Reshaping a nanobody against a DUF2218 protein

The starting design is a 121-residue nanobody, modelled against a mostly helical face of a DUF2218 domain-containing protein from Actinomycetes. All structures and binding outcomes here are computational estimates, and none has been measured.

Target sequence: MDTPPAVLTSRADVEIDRPERWAKQLVTHLSRKAPVESTAEGEELTIGAGRGVVRAEAARLVLLAHAPDAEVLAVVKDVLGGHLERFAQREGVVVAWEDRTA

Starting nanobody: QVQLQESGGGLVQPGGSLRLSCAASGFTVDDYLMSWVRQAPGEGREWVSSISAGGGTTYYADSVKGRFTIARDNVKNTLYLLMDSLKSDDTAVYYCARFDPLSLSPFKRYWGQGTQVTVSS

Computed backbone of the complex, before any changes:
């Protein structure tokens, strides 16, 4: 089944210790209900008509949100960012999204 | 079990203000992403605003930014939409929705019955 075309994109870079650990925790939790595929961009989750990507880098966690419209984009951001903020509450993580497409 | 009941709509003059309420039962609003969506006569559905589980983050459509505020009251288990600087284009039936993005089916949403907002020019 083809993924619907994504029109809007947003990105969050989260400075965090042991980003691989947080990425694994986030993806493992979300994979219980969302399809996950490993891609060149990272771990890609299908969230309704949108996509979320989780990628660990040396000193940060990268979150990408792709969606066909603003409503779905907000959902993908909240699924990824909201869960990470709850998981890493003791670390004081705040996920700041930067929208990339007009 | 899950029920949403919107209220607070009505007739208002351009430039006026209105507060919509959505009383929820069968779940705790703070545990879910909650949204306001509107539908004008003869139009498709238009997303208006969402508030994250836990309430830390709010999201707005460009058409309402700076004029509308989404909020919740956890004691009353109620979602609000505070609407200021209303325009004729805001005339619509407003629905609140609970969104469950991780359902095995396509995006599962629970909807209320809606409340009519009419901005008379």
């Amino acid at each position: 089944m083809d993924t619907p075309p994504a029109v809007l994109t947003s990105r969050a870079d989260v400075e965090i210790d042991r980003p691989e650990r947080w990425a694994k925790q986030l993806v493992t939790h979300l994979s219980r209900k969302a399809p996950v595929e490993s891609t060149a961009e990272g771990e890609e989750l299908t969230i309704g008509a949108g996509r979320g990507v989780v990628r660990a880098e040396a000193a940060r966690l990268v979150l990408l949100a792709h969606a066909p419209d603003a409503e779905v984009l907000a959902v993908v951001k909240d699924v990824l960012g909201g869960h990470l903020e709850r998981f890493a509450q003791r670390e004081g993580v705040v996920v700041a999204w930067e929208d990339r497409t007009a | 079990q899950v029920q949403l009941q919107e209220s607070g709509g009505g007739l208002v003059q351009p430039g006026g203000s209105l507060r919509l309420s959505c009383a929820a039962s069968g779940f705790t609003v703070d545990d879910y992403l909650m949204s306001w969506v509107r539908q004008a006569p003869g139009e498709g559905r238009e997303w208006v605003s969402s508030i994250s589980a836990g309430g830390g983050t709010t999201y707005y459509a460009d058409s309402v930014k700076g004029r509308f505020t989404i909020a919740r009251d956890n004691v009353k288990n109620t979602l609000y939409l505070l609407m200021d600087s209303l325009k004729s284009d805001d005339t619509a039936v407003y629905y609140c929705a609970r969104f469950d993005p991780l359902s095995l089916s396509p995006f599962k949403r629970y909807w209320g019955q809606g409340t009519q907002v009419t901005v008379s020019s």

Numbering runs sequentially along each chain and follows no antibody scheme. The nanobody sits mainly on the target helix spanning Ala70 to Val79. Its framework Trp47 covers target Ala70, Glu71 and Ala74, and Leu33 in CDR1 rests against target Asp78. From CDR2, Tyr59 lies over target Ala74, Lys77 and Asp78, hydrogen bonding to the last.

CDR3 supplies the rest. Its Phe99, Pro101 and Phe107 gather around target Val75, its Leu102 meets target Lys33, and its Arg109 forms a salt bridge with target Glu71. Each trial alters the best design so far, called the incumbent.

1. The first swap is Leu33Lys, in CDR1. Of the incumbent and this variant, the incumbent is by far the better predicted binder. Leucine rests against target Asp78, so lysine might seem to offer a salt bridge, but the variant has no reliably modelled pose. Burying a charge here may cost more than pairing it repays.

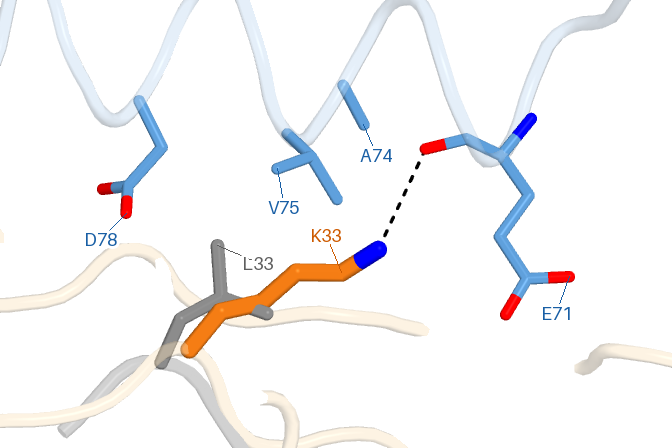
Leu33Lys, with the old side chain in gray, the new one in orange, and target Glu71, Ala74, Val75 and Asp78 in blue. These views use one predicted model apiece and draw its polar contacts as dashes; only those that persist from model to model count as bonds in the text.

2. Next comes Leu33His. Predicted verdict: a loss. A polar ring replaces the hydrocarbon beside target Asp78, and the nanobody's placement is again uncertain. Histidine is mostly uncharged at neutral pH, which suggests that shape or polarity matters here as well as charge.

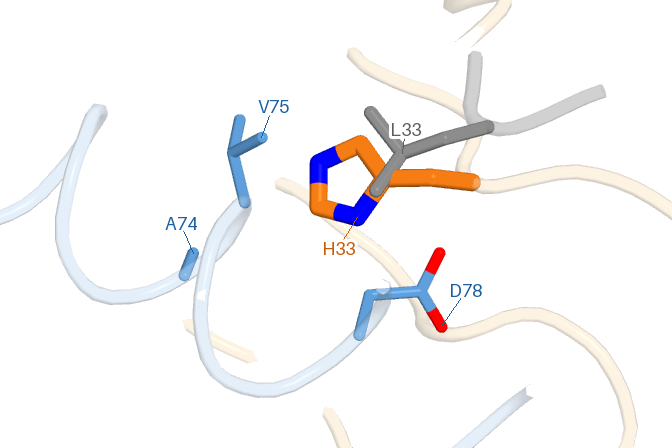
Leu33His beside target Ala74, Val75 and Asp78.

3. Should the binder carry Ser52Val in CDR2, its affinity is expected to fall sharply. Serine only grazes target Asp78, and the valine variant gives no trustworthy contacts to compare. A branched, nonpolar side chain may be hard to fit so near the acid.

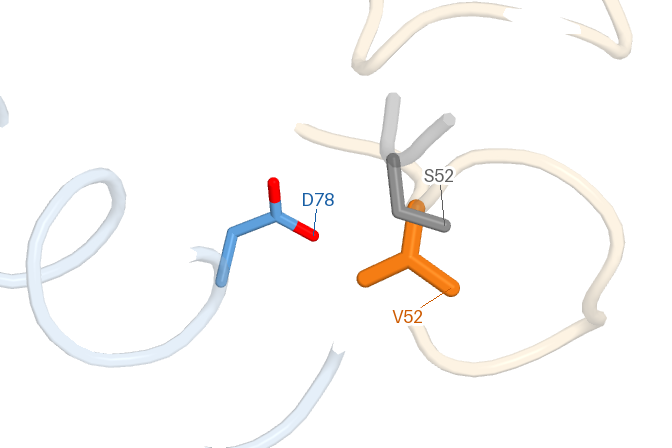
Ser52Val beside target Asp78.

4. Between the incumbent and a Leu33Asp variant, the prediction strongly favors the incumbent. No dependable pose emerges. Repulsion from target Asp78 is plausible, but since both charges and histidine all fare worse, the simpler inference is that this position prefers leucine's nonpolar surface.

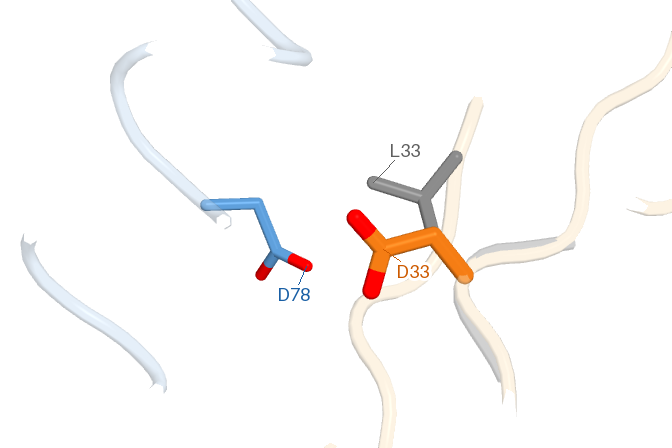
Leu33Asp near target Asp78, with the variant laid onto the earlier design's pose.

5. Tyr59Phe removes a hydroxyl from CDR2. Computed verdict: a loss. The ring still lies over target Ala74 and Lys77, but both its packing against target Asp78 and the hydrogen bond disappear. The hydroxyl appears to tie this ring to the acid.

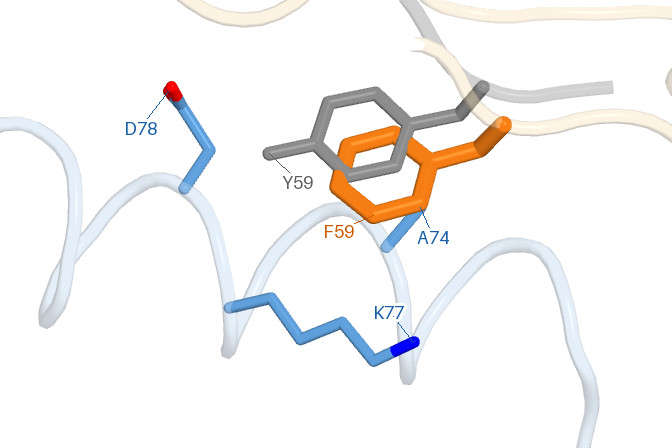
Tyr59Phe with target Ala74, Lys77 and Asp78.

6. With Ala53Val in CDR2, predicted affinity falls. Alanine lightly brushes target Asp78 and Arg86, whereas valine makes a backbone hydrogen bond to that aspartate. An added bond would ordinarily help, so the contacts do not explain this result.

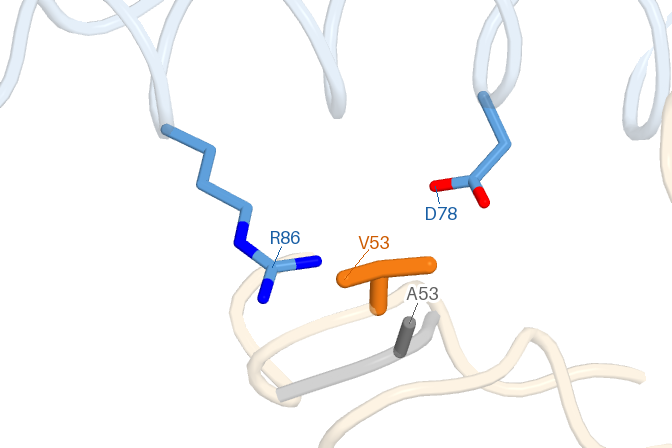
Ala53Val with target Asp78 and Arg86.

7. Set Tyr59Lys against the incumbent, and the incumbent is much the better modelled binder. Lysine could in principle pair with target Asp78, but it lacks the flat ring that covers target Ala74 and Lys77. The variant cannot be placed with confidence. Together with trial 5, this suggests that both ring and hydroxyl count.

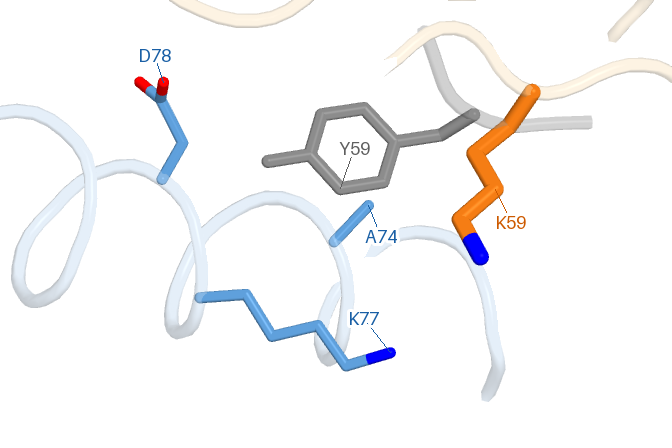
Tyr59Lys with target Ala74, Lys77 and Asp78.

8. Three swaps arrive together: Thr57Ser in CDR2, and Phe99Tyr and Leu102Phe in CDR3. Predicted verdict: a gain, and all three enter the incumbent. Binder Ser57 skims target Glu85, as threonine does, and now target Asp78 too. Binder Tyr99 keeps the contact with target Val75, while binder Phe102 reaches beyond target Lys33 to Ile47 and Val79. Binder Phe107 loses its hold on target Val75. Wider nonpolar coverage may help, but no single swap can be credited.

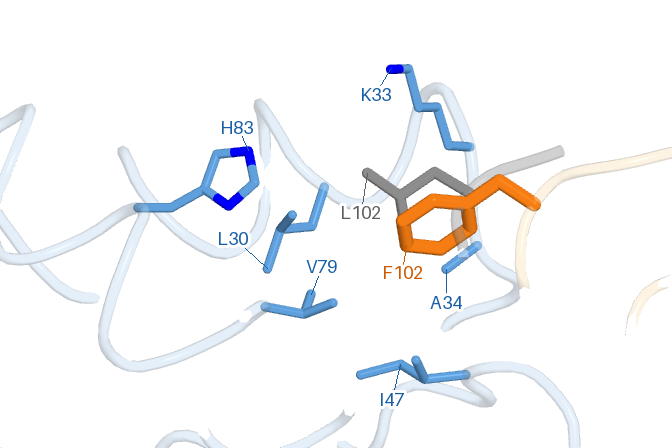
Leu102Phe among target Leu30, Lys33, Ala34, Ile47, Val79 and His83.

9. Should CDR3 carry Leu104Gly, affinity is predicted to rise substantially, and this variant becomes the incumbent. Leucine has no lasting target contact, and glycine only brushes target Gly48. The larger changes lie elsewhere: binder Tyr99 now packs against target Glu71 and hydrogen bonds to it, and binder Ser105 settles on target Gly48. A salt bridge from binder Arg45 to target Glu71 is lost. Glycine's backbone freedom probably lets the loop seat its neighbors better.

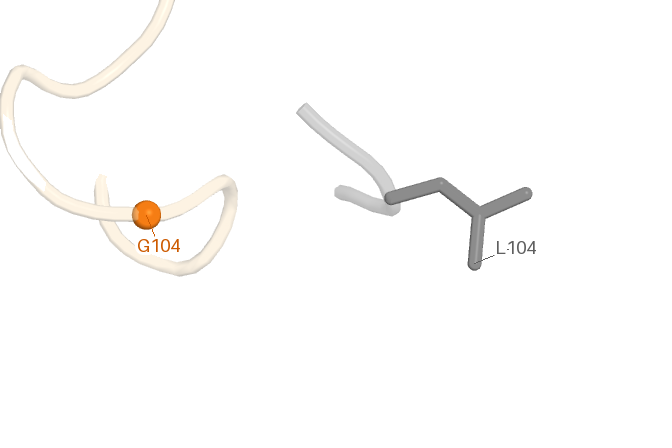
Leu104Gly, with the old binder laid onto the new pose and no target residue near enough to draw.

10. Of the incumbent and its CDR3 variant Arg109Ile, the better predicted binder is the incumbent. The salt bridge to target Glu71 dwindles to a glancing touch, and binder Tyr59 loses its hydrogen bond to target Asp78. Binder Phe102 picks up target Leu30, apparently too little to offset those polar losses.

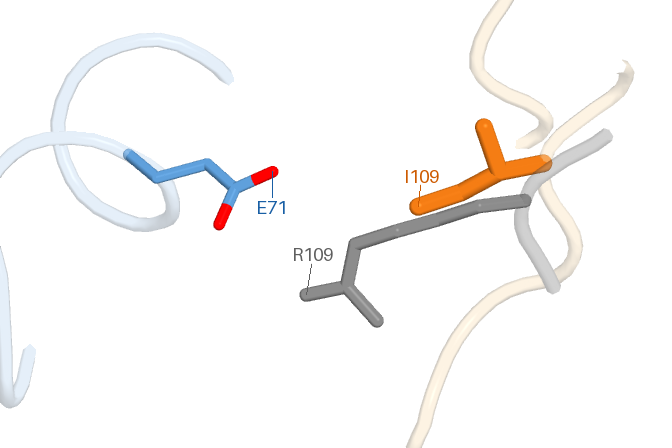
Arg109Ile beside target Glu71.

11. This trial combines Tyr59His in CDR2 with Pro101Asn and Phe102Val in CDR3. Computed verdict: a large loss. In the incumbent, Tyr59 bonds to target Asp78, Pro101 covers target Val75 and Val79, and Phe102 now meets target Lys33, Ala34, Val79 and His83. The variant's pose is too uncertain to read. Shrinking two aromatic side chains and putting an amide over the valines could each contribute.

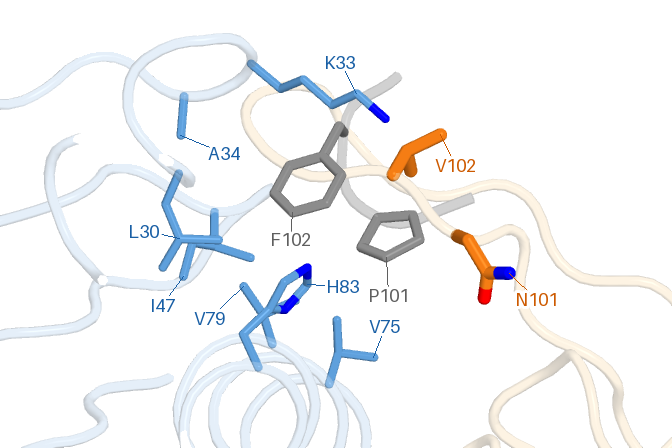
Phe102Val and Pro101Asn with target residues including Lys33, Ala34, Val75, Val79 and His83.

12. If the binder takes Pro101Tyr, its expected affinity drops steeply. Tyrosine keeps the contacts with target Val75 and Val79 and adds a hydrogen bond to target Asp78, so contacts alone do not account for the drop. Proline's compact ring may hold CDR3 in a shape that suits this surface.

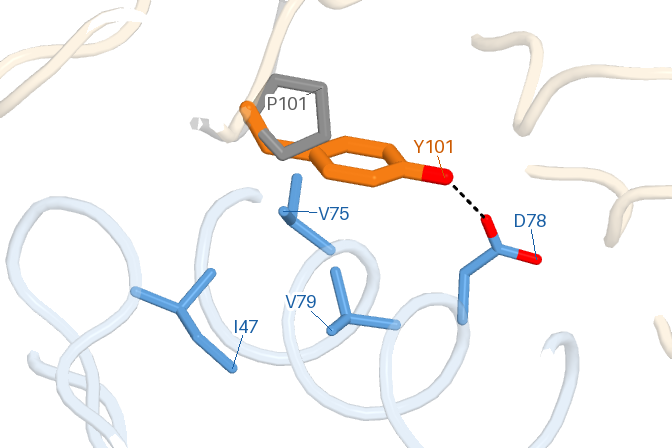
Pro101Tyr with target Ile47, Val75, Asp78 and Val79.

13. Between Tyr99Arg and the incumbent, the prediction favors the incumbent by a wide margin. Arginine forms a salt bridge with target Glu71 but gives up tyrosine's contact with target Val75. Meanwhile, binder Arg109 loses its own bridge to that glutamate, suggesting that the arginines compete for one partner. New packing by binder Phe107 on target Ile47, Gly48 and Val72 does not rescue the variant.

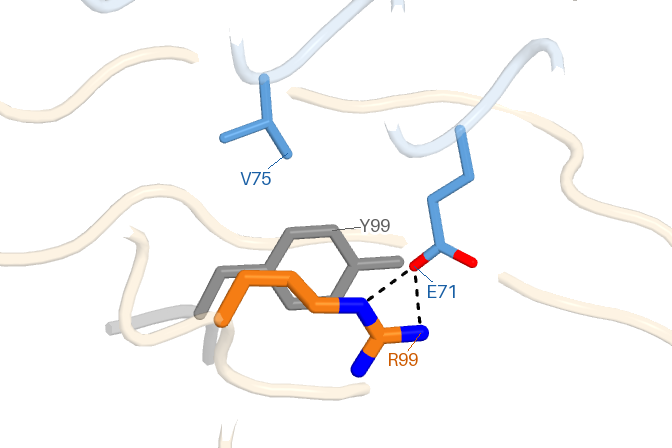
Tyr99Arg with target Glu71 and Val75.

14. Phe102Leu returns this CDR3 position to its starting residue. Predicted verdict: a gain, and leucine is carried forward. Phenylalanine touches target Lys33, Ala34, Val79 and His83, while leucine nestles among target Lys33, Ile47 and Val79. The smaller side chain may fit better in the loop as it now sits. Evidently, belonging to the successful trio in trial 8 does not prove that phenylalanine helps.

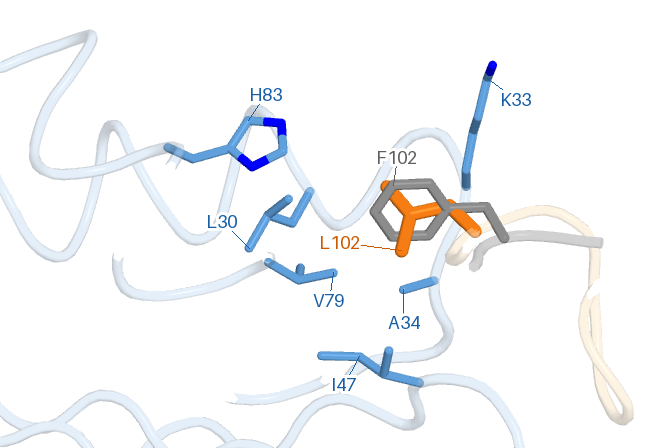
Phe102Leu among target Leu30, Lys33, Ala34, Ile47, Val79 and His83.

15. Should the binder carry Ser52Gly, Leu102Phe and Ser105Pro, its modelled affinity holds about steady, and the incumbent stays. Like serine, binder Gly52 only grazes target Asp78. Binder Phe102 trades target Ile47 for Ala34. In CDR3, Pro105 still lies against target Gly48 but cannot donate serine's hydrogen bond to its backbone. Since phenylalanine alone is less favorable here, the other swaps may together compensate.

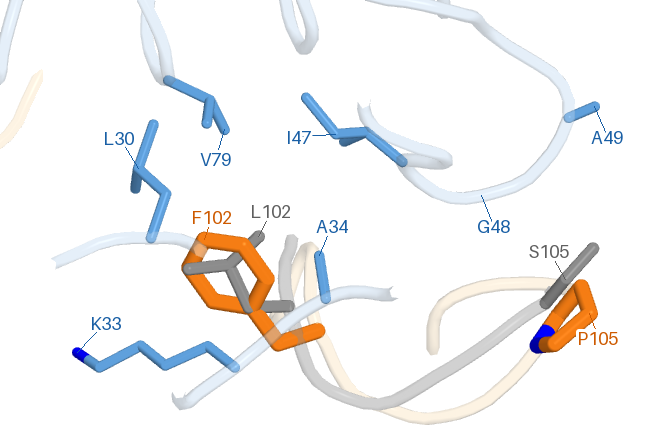
Leu102Phe and Ser105Pro with target residues including Lys33, Ala34, Ile47, Gly48 and Val79.

16. Gly56Ser in CDR2 is joined by Pro101Val and Arg109Thr. Of the two designs, the incumbent is predicted to bind better. Binder position 56 has no stable target contact either way, and binder Val101 keeps proline's contacts with target Val75 and Val79. Binder Thr109 loses the salt bridge to target Glu71. That echoes trial 10, although the loss of proline could also matter.

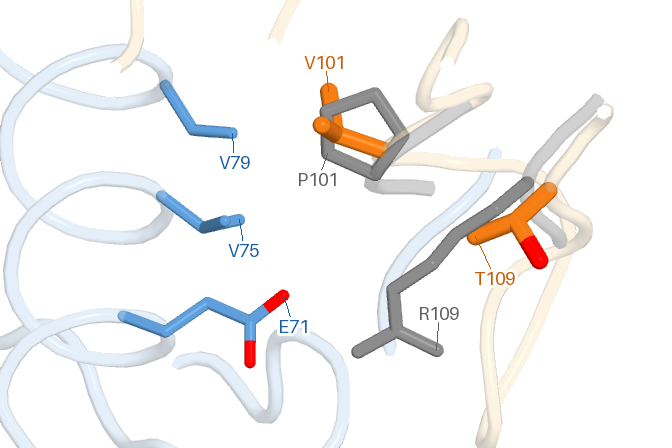
Pro101Val and Arg109Thr with target Glu71, Val75 and Val79.

17. Leu33Tyr, Tyr99Leu and Gly104Thr are tried together. Computed verdict: a large loss. Binder Tyr33 touches target Val75 and Asp78, as the incumbent's leucine does. Binder Leu99 loses the hydrogen bond to target Glu71 and scarcely reaches it or Val75. Binder Thr104 makes no steady contact, and neighboring Ser105 loses its bond to the backbone of target Gly48, although binder Phe107 gains packing there. The arrangement from trial 9 seems to unravel, but the blame cannot be divided among the swaps.

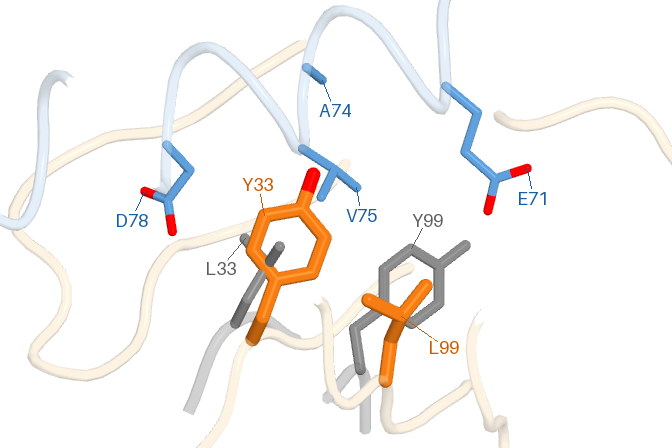
Leu33Tyr and Tyr99Leu with target Glu71, Ala74, Val75 and Asp78.

The best design overall is the incumbent from trial 14, which differs from the start by Thr57Ser, Phe99Tyr and Leu104Gly. Its interface is confidently modelled, and it is predicted to bind far better than the starting nanobody.

Final sequence: QVQLQESGGGLVQPGGSLRLSCAASGFTVDDYLMSWVRQAPGEGREWVSSISAGGGSTYYADSVKGRFTIARDNVKNTLYLLMDSLKSDDTAVYYCARYDPLSGSPFKRYWGQGTQVTVSS

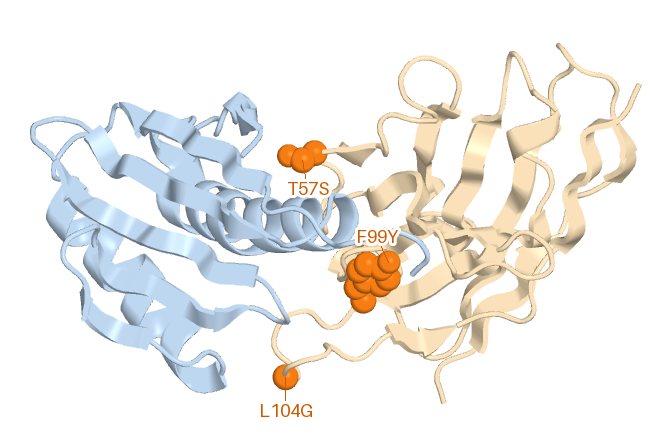
The whole final complex, with the target in pale blue, the binder in pale orange, and side chains that differ from the start as orange spheres.

For this target, the predictions favor a binder that covers the nonpolar patch around target Val75 and Val79 while supplying partners to the flanking acids, Glu71 and Asp78. Tyrosines at binder positions 59 and 99 suit that mixed surface, each packing its ring against the helix and hydrogen bonding to an acid. Binder Arg109 adds the salt bridge to target Glu71, and binder Trp47 and Phe107 provide further aromatic packing.

Elsewhere on the binder, the predictions favor leucine at 33, proline at 101 and a small residue at 52. Leucine is preferred to phenylalanine at 102 in the final loop. Glycine at 104 brings the largest predicted gain, probably by letting CDR3 settle against the target. Binder Ser105 bonds to the backbone of target Gly48, though proline is tolerated there in one combination.

The swaps to avoid are those that put a charge or histidine at binder position 33, valine at 52 or 53, tyrosine at 101 or arginine at 99, and those that strip away Arg109's charge or Tyr59's ring or hydroxyl. A new hydrogen bond or salt bridge is not enough by itself: the predictions favor designs that also keep the surrounding packing and existing polar pairs intact.